# Binder mutations against a Bhargavaea DUF600 family protein

The target was a DUF600 family protein from Bhargavaea.

Target sequence: MTDEKLKVSDQQITDTVIEMIPVKWTLVKLYAEMWDDFSTIYFYYFPDNGAEPVLSLSISRLFEVDRDEYTRLKRRLRKQIEQLQDVFMANGQELWTNFTFILHSDGEFTIDYSYEDLSDLDPVEKRERWEARHIQ

Starting minibinder sequence: QNPNGGRVLKLKPYEKSPGEFYVDMYELIDGEFKFVKRYKLTERQYKTFLAYAKLGDPENLEDLLESFNKKNEEAAQQ

Backbone model:
């Protein structure tokens, strides 16, 4: 089932993100951008104690995590996001170029897909635009 | 680095000859940077790498290099 494949894909992404965060949190906001020859993925989690949101790219530096395990989780997440796009392709659906995934600690989530051609936008500006909209 | 330690990476982008773009990755192990991996990139990927380097996060750059490498391997198997 196509819908079942989407549900499985969404759950796999959710489970991996949860496994990557070493502390209690209330909210995750994840950005993924997919191109023919690369992808880029990061998320922020919002600690349950009200502290400032934490960038996923900083987790291995800030916490005592097994570095090989964290690297494996990052690679798994990337593969799962690629598989999500494969579901869209298999369904004959228009392929998104980026999305924002918002996950709540109770397991509820939303995904906002975008089809904008971002290839001409500087990566620093892309990061700043996304952060201004979602983190600030 | 953080109290749990972190990887210290050195990434060396270079053009070996016209049209041949690489990034060499070294990791600090026991006080010495040791060669870990060489990534061969297309010209587009190389320019993308340099643009993302402005963000200043080597873990992001490592993730990007792995993504390039996977896509290049998939294309070669087609």
């Amino acid at each position: 089932m196509t819908d079942e494949k989407l549900k499985v894909s969404d759950q796999q992404i959710t489970d991996t993100v949860i496994e990557m965060i070493p502390v209690k949190w209330t909210l995750v906001k994840l950005y993924a951008e997919m191109w023919d020859d690369f992808s880029t993925i990061y998320f922020y989690y919002f600690p349950d104690n009200g502290a400032e949101p934490v960038l996923s790219l900083s987790i291995s530096r800030l916490f005592e995590v097994d570095r090989d395990e964290y690297t494996r989780l990052k690679r798994r997440l990337r593969k799962q996001i690629e598989q999500l796009q494969d579901v869209f392709m298999a369904n004959g659906q228009e392929l998104w170029t980026n999305f924002t995934f918002i996950l709540h600690s109770d397991g509820e989530f939303t995904i906002d897909y975008s089809y904008e051609d971002l290839s001409d936008l500087d990566p620093v500006e892309k990061r700043e635009r996304w952060e201004a909209r979602h983190i600030q | 680095q953080n109290p749990n330690g972190g990887r210290v990476l050195k990434l060396k982008p270079y053009e070996k000859s016209p049209g041949e773009f690489y990034v060499d990755m070294y990791e600090l192990i026991d006080g010495e940077f040791k060669f870990v991996k060489r990534y061969k990139l297309t010209e587009r990927q190389y320019k993308t790498f340099l643009a993302y380097a402005k963000l200043g996060d080597p873990e992001n750059l490592e993730d990007l290099l792995e993504s390039f490498n996977k896509k290049n391997e998939e294309a070669a198997q087609q």

Every structure and binding outcome here is a prediction from a modeled interface, not a measurement.

## 1. A51V and D63A

The binder was changed by A51V and D63A, and predicted binding was severely impaired. In the starting design, A51 lay against target P123, while D63 formed a salt bridge with target K74. Valine may have crowded the proline, and alanine could not pair with the lysine, but the variant had no reliable pose to distinguish these explanations.

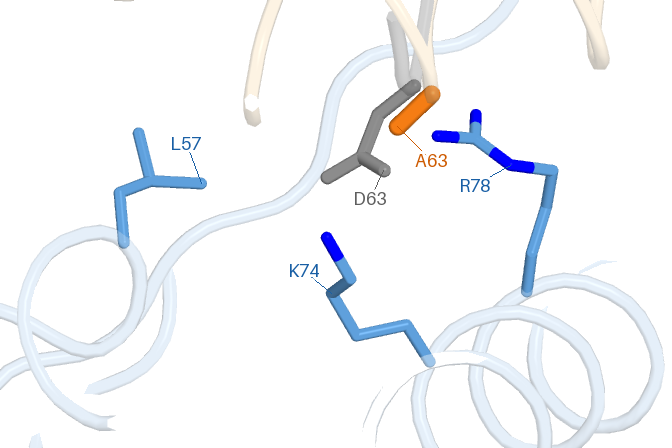
D63A overlaid on the earlier pose near target L57, K74 and R78, with the old side chain gray, the new one orange and target residues blue. In every panel, a dashed line is a polar contact in that particular model; a bond that most other predictions lack is treated as absent in the text.

## 2. S67E

Set against the running best, the S67E variant was a stronger predicted binder. In the binder's second helix, serine had hydrogen-bonded to target S39. Glutamate gave up those bonds in this model but packed against target F38 and formed a salt bridge with R78, which apparently outweighed the nearby negative charge of E82. S67E was carried forward.

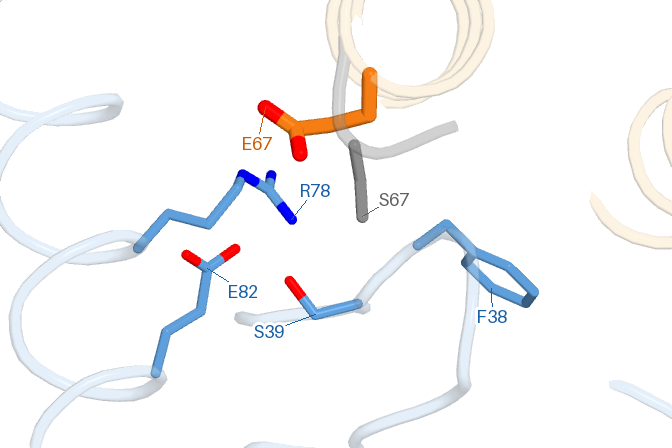
S67E with target F38, S39, R78 and E82.

## 3. E62Q and E67R

The variant with E62Q and E67R was judged far worse in modeled binding, and no dependable pose emerged. Binder E62 had made no lasting target contact. The likelier cause was therefore E67R, which put a positive charge where glutamate had paired with target R78.

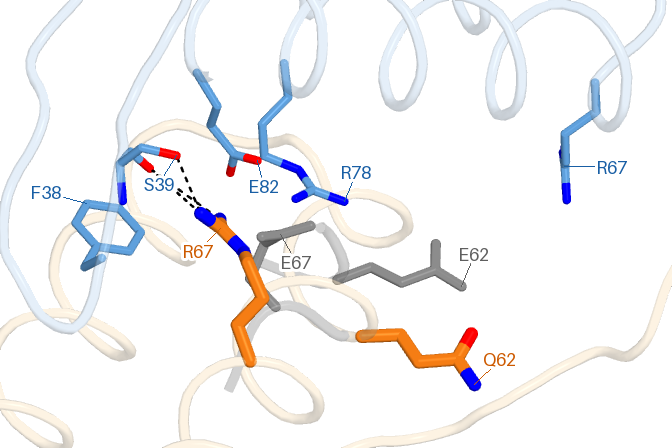
E67R and E62Q with target F38, S39, R67, R78 and E82.

## 4. L55F and F68P

Introducing L55F and F68P greatly impaired predicted binding. Binder L55, in the first helix, had rested on target P123, V124 and R127, and F68, in the second, on D37 and F38. Proline tends to disrupt helices, and phenylalanine may have been too bulky at 55, but the pose was too uncertain to tell.

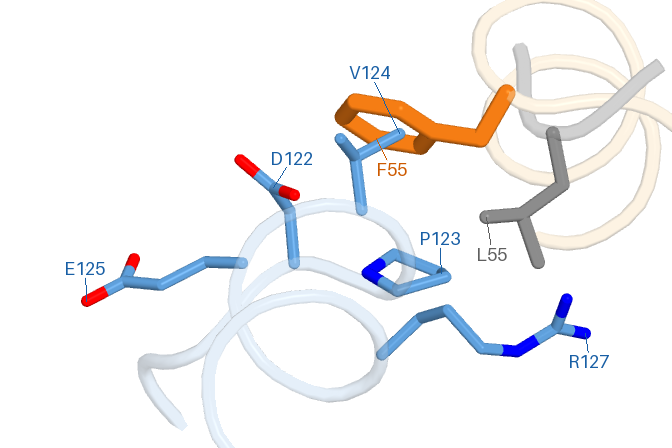
L55F overlaid on the earlier pose near target P123, V124 and R127.

## 5. N4I and L55E

The variant carrying N4I and L55E was a weaker predicted binder than the running best and could not be placed with confidence. Binder loop residue N4 had touched target E64. Glutamate at 55 would bring a charge to the nonpolar target pair P123 and V124, a plausible cost that could not be separated from that of N4I.

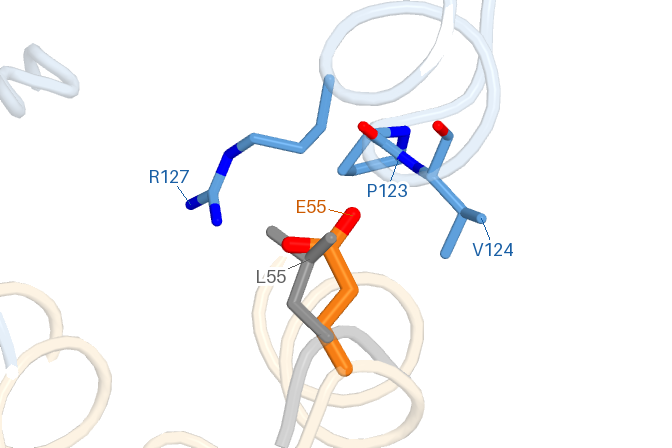
L55E overlaid on the earlier pose near target P123, V124 and R127.

## 6. F68W

Against the running best, the modeled binding of F68W was judged worse. Tryptophan kept phenylalanine's contact with target F38 and hydrogen-bonded to the backbone of D37. However, packing on D37 was lost both here and at binder K71, suggesting that the larger ring fitted less well.

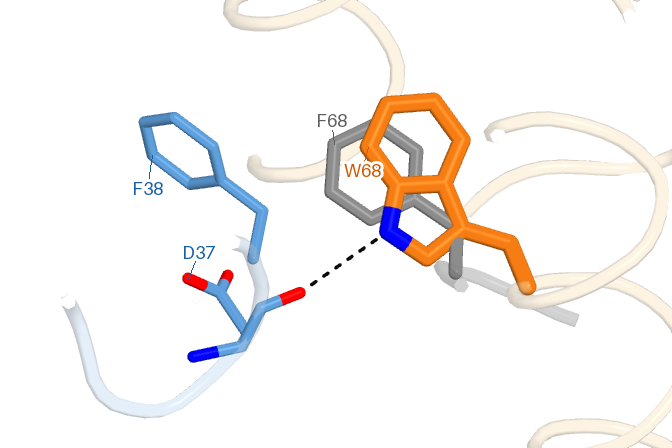
F68W with target D37 and F38.

## 7. Y52M and K70E

The binder received Y52M and K70E, and predicted binding was enhanced. K70 had no steady partner in the running best, whereas E70 formed salt bridges with R75, R78 and K79 on a target helix. In the binder's first helix, Y52 had hydrogen-bonded to target E33 and packed against F38, T40 and P123; methionine only grazed L57 and R127.

Charge complementarity seemed the likelier source of the gain, although the pose also shifted and binder R44 picked up contacts with target D36 and F38. Both mutations were kept.

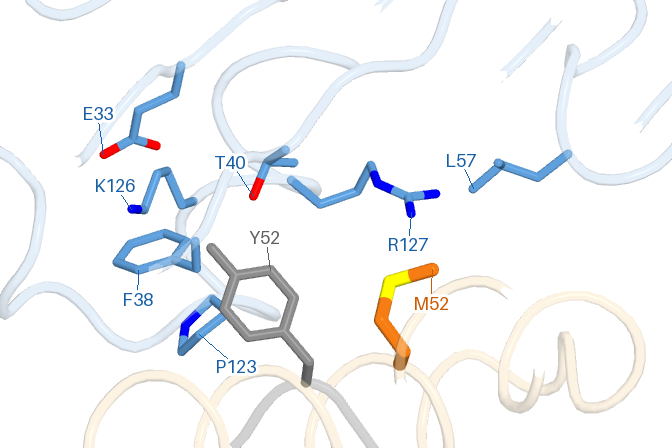
Y52M with target E33, F38, T40, L57, P123 and R127.

## 8. T48I and L55I

The variant combining T48I and L55I was predicted to bind more strongly than the running best. Threonine at 48 had only brushed target F38, while isoleucine packed against the ring. I55 retained leucine's contact with target V124 but not R127, and binder M52 settled onto P123. Better nonpolar packing along the first helix probably explained the gain, and both mutations were carried forward.

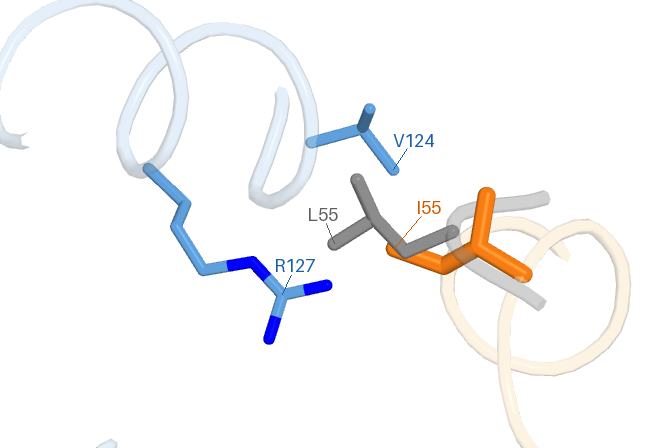
L55I with target V124 and R127.

## 9. P3F and E70W

With P3F and E70W, modeled binding was judged far worse. Binder loop position 3 merely skimmed the target before and after. W70 lay against target K74, R75 and R78 but lacked glutamate's salt bridges, and binder D63 lost contact with target T71. Bulk appeared a poor substitute for charge on this basic surface.

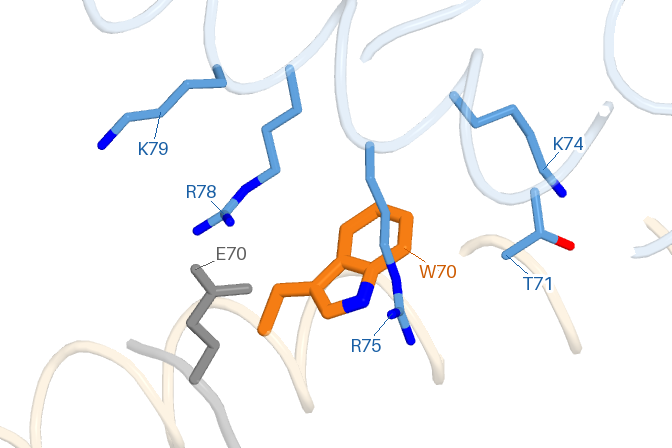
E70W with target T71, K74, R75, R78 and K79.

## 10. I48D

The binder was changed by I48D alone, and a large impairment in predicted binding followed. Aspartate still touched target F38 and added a hydrogen bond to T40, but binder M52 and I55 lost their packing on target P123 and V124. One hydrogen bond presumably could not repay placing a charge against an aromatic ring and loosening the neighboring contacts.

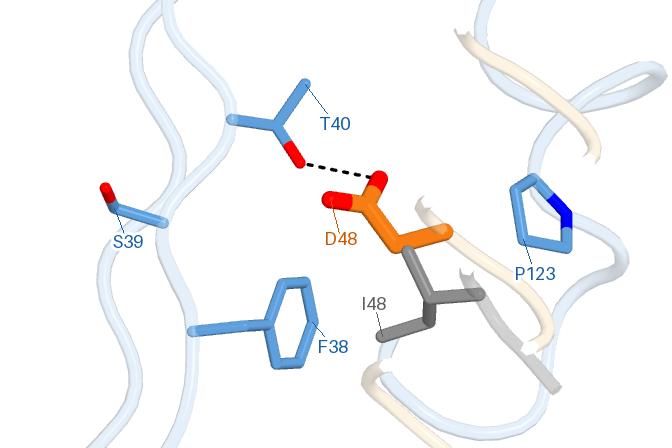
I48D with target F38, S39, T40 and P123.

## 11. I48T and E70K

Set against the running best, the variant with I48T and E70K was a much weaker predicted binder. Both mutations restored starting residues. T48 made only glancing contact with target F38, and K70 found no stable partner in place of the salt bridges to R75, R78 and K79. Binder M52 and I55 again lost their packing. Either reversion could have contributed.

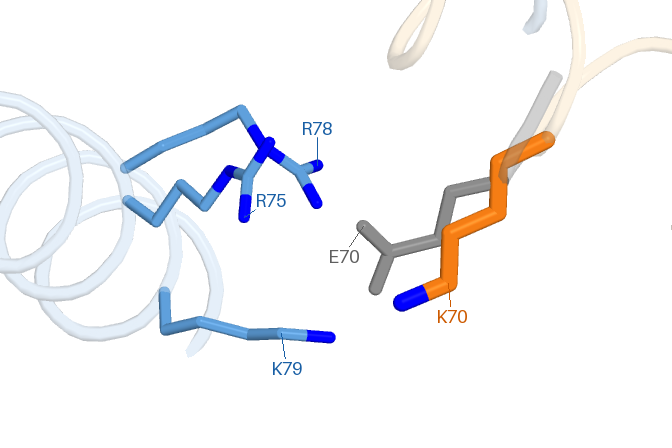
E70K with target R75, R78 and K79.

## 12. E27V

The E27V variant was judged about equivalent in modeled binding and was not kept. This position in the binder's second strand had no steady target contact with either side chain. Binder N4 stopped packing on target E64, suggesting that this contact mattered little.

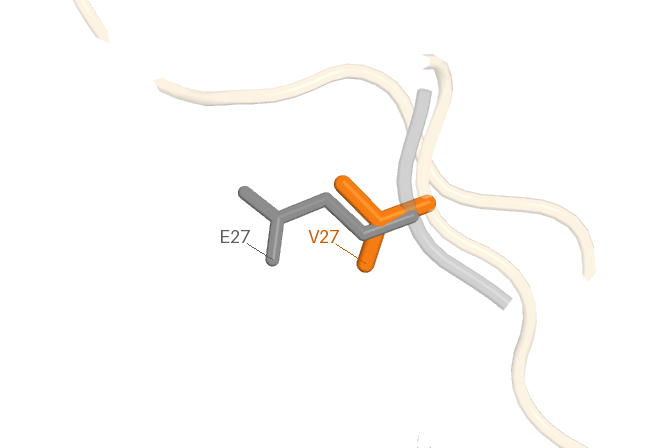
E27V, with no target residue close enough to be drawn.

## 13. L11F

Introducing L11F had essentially no net effect on predicted binding. Neither leucine nor phenylalanine engaged the target from this site in the binder's first strand, and the running best was retained.

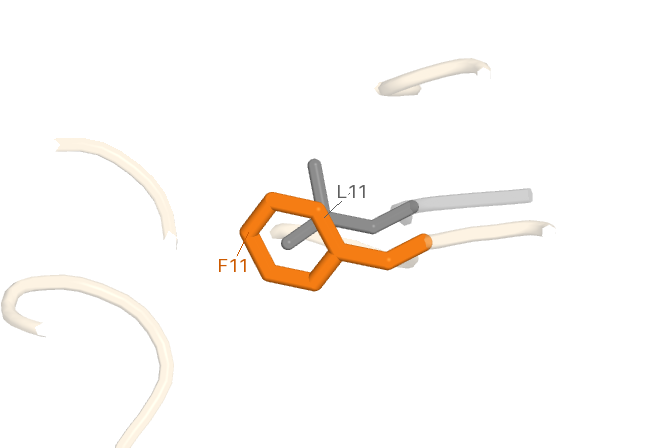
L11F, with no target residue near enough to be shown.

## 14. A51V and E67Y

The variant carrying A51V and E67Y was predicted to bind far more weakly, and its pose was unresolved. In the running best, binder E67 hydrogen-bonded to target S39 and packed against R78, an arrangement that a bulky, uncharged tyrosine might disturb. Valine may again have crowded target P123, but A51V was never tested alone.

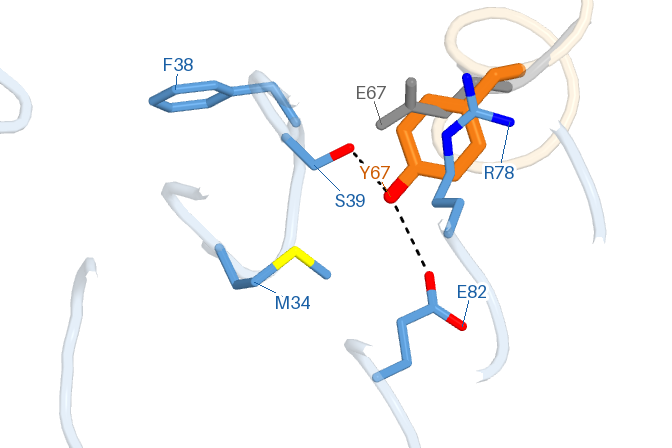
E67Y with target M34, F38, S39, R78 and E82.

## 15. N4K and I48M

The modeled binding of the variant with N4K and I48M was judged worse. Binder N4 had hydrogen-bonded to the backbone of target E64; lysine made no lasting contact despite its complementary charge. M48 kept the contact with target F38 and reached P123, while binder M52 lost its hold on that proline. The two methionines may have competed for space, though neither mutation was isolated.

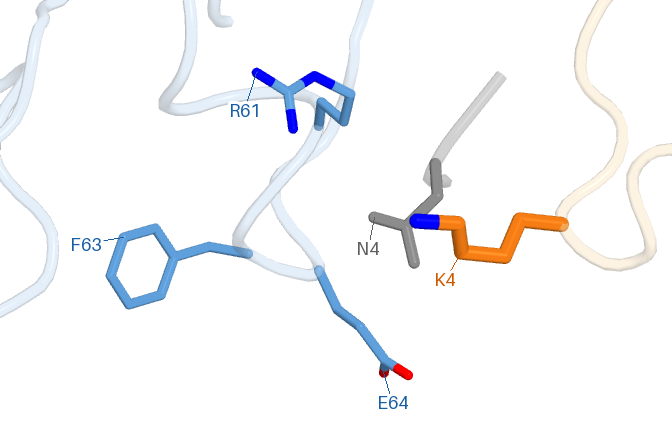
N4K near target R61, F63 and E64, with the old binder overlaid on the new pose.

## 16. T42A and E59I

The binder was changed by T42A and E59I, and predicted binding was impaired. Loop residue T42 had only grazed target D37, and alanine had no steady contact. In the second helix, I59 still packed against target R67 and made a backbone hydrogen bond to it, but glutamate's salt bridge was gone. That loss was the likelier cause.

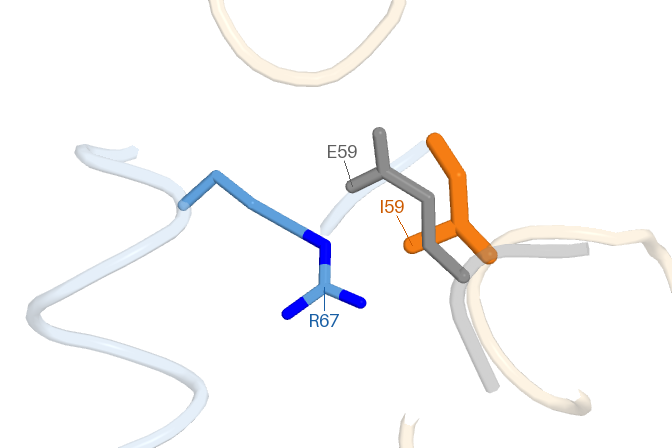
E59I with target R67.

## The best design and the target's preferences

The best design was variant 8, carrying T48I, Y52M, L55I, S67E and K70E. Its predicted binding was far better than that of the start, and its interface was modeled with confidence.

Final sequence: QNPNGGRVLKLKPYEKSPGEFYVDMYELIDGEFKFVKRYKLTERQYKIFLAMAKIGDPENLEDLLEEFNEKNEEAAQQ

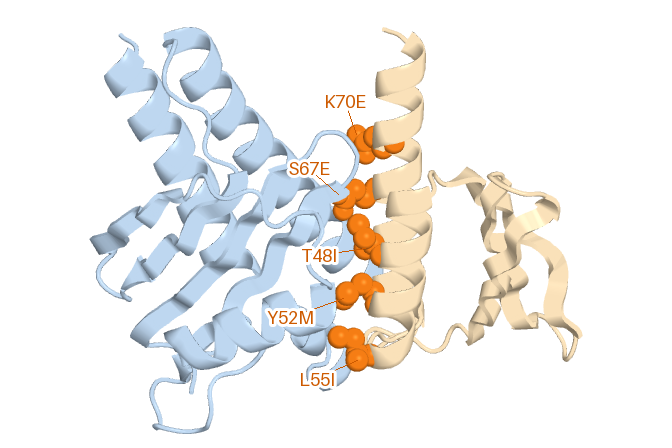
The final complex, with the target pale blue, the binder pale orange and side chains that differ from the start as orange spheres.

The predictions favored acidic residues along the binder's second helix, facing the target's basic surface: E59 at R67, D63 at K74, E67 at S39 and R78, and E70 among R75, R78 and K79. Only the gain from E67 was isolated by a single mutation.

They also favored nonpolar side chains of suitable size: binder I48 and F68 against target F38, A51 and M52 against P123, and I55 against V124. Binder R44 and K71 added salt bridges to target D37 and E82, respectively, but were never varied. Positions 11 and 27, away from the interface, tolerated the mutations tried.

The clearest things to avoid were aspartate at binder position 48 and tryptophan at 68. With less certainty, since the evidence came from paired mutations, the predictions also disfavored removing or reversing the second helix's negative charges, enlarging A51, placing a charged or aromatic residue at 55, and introducing proline at 68.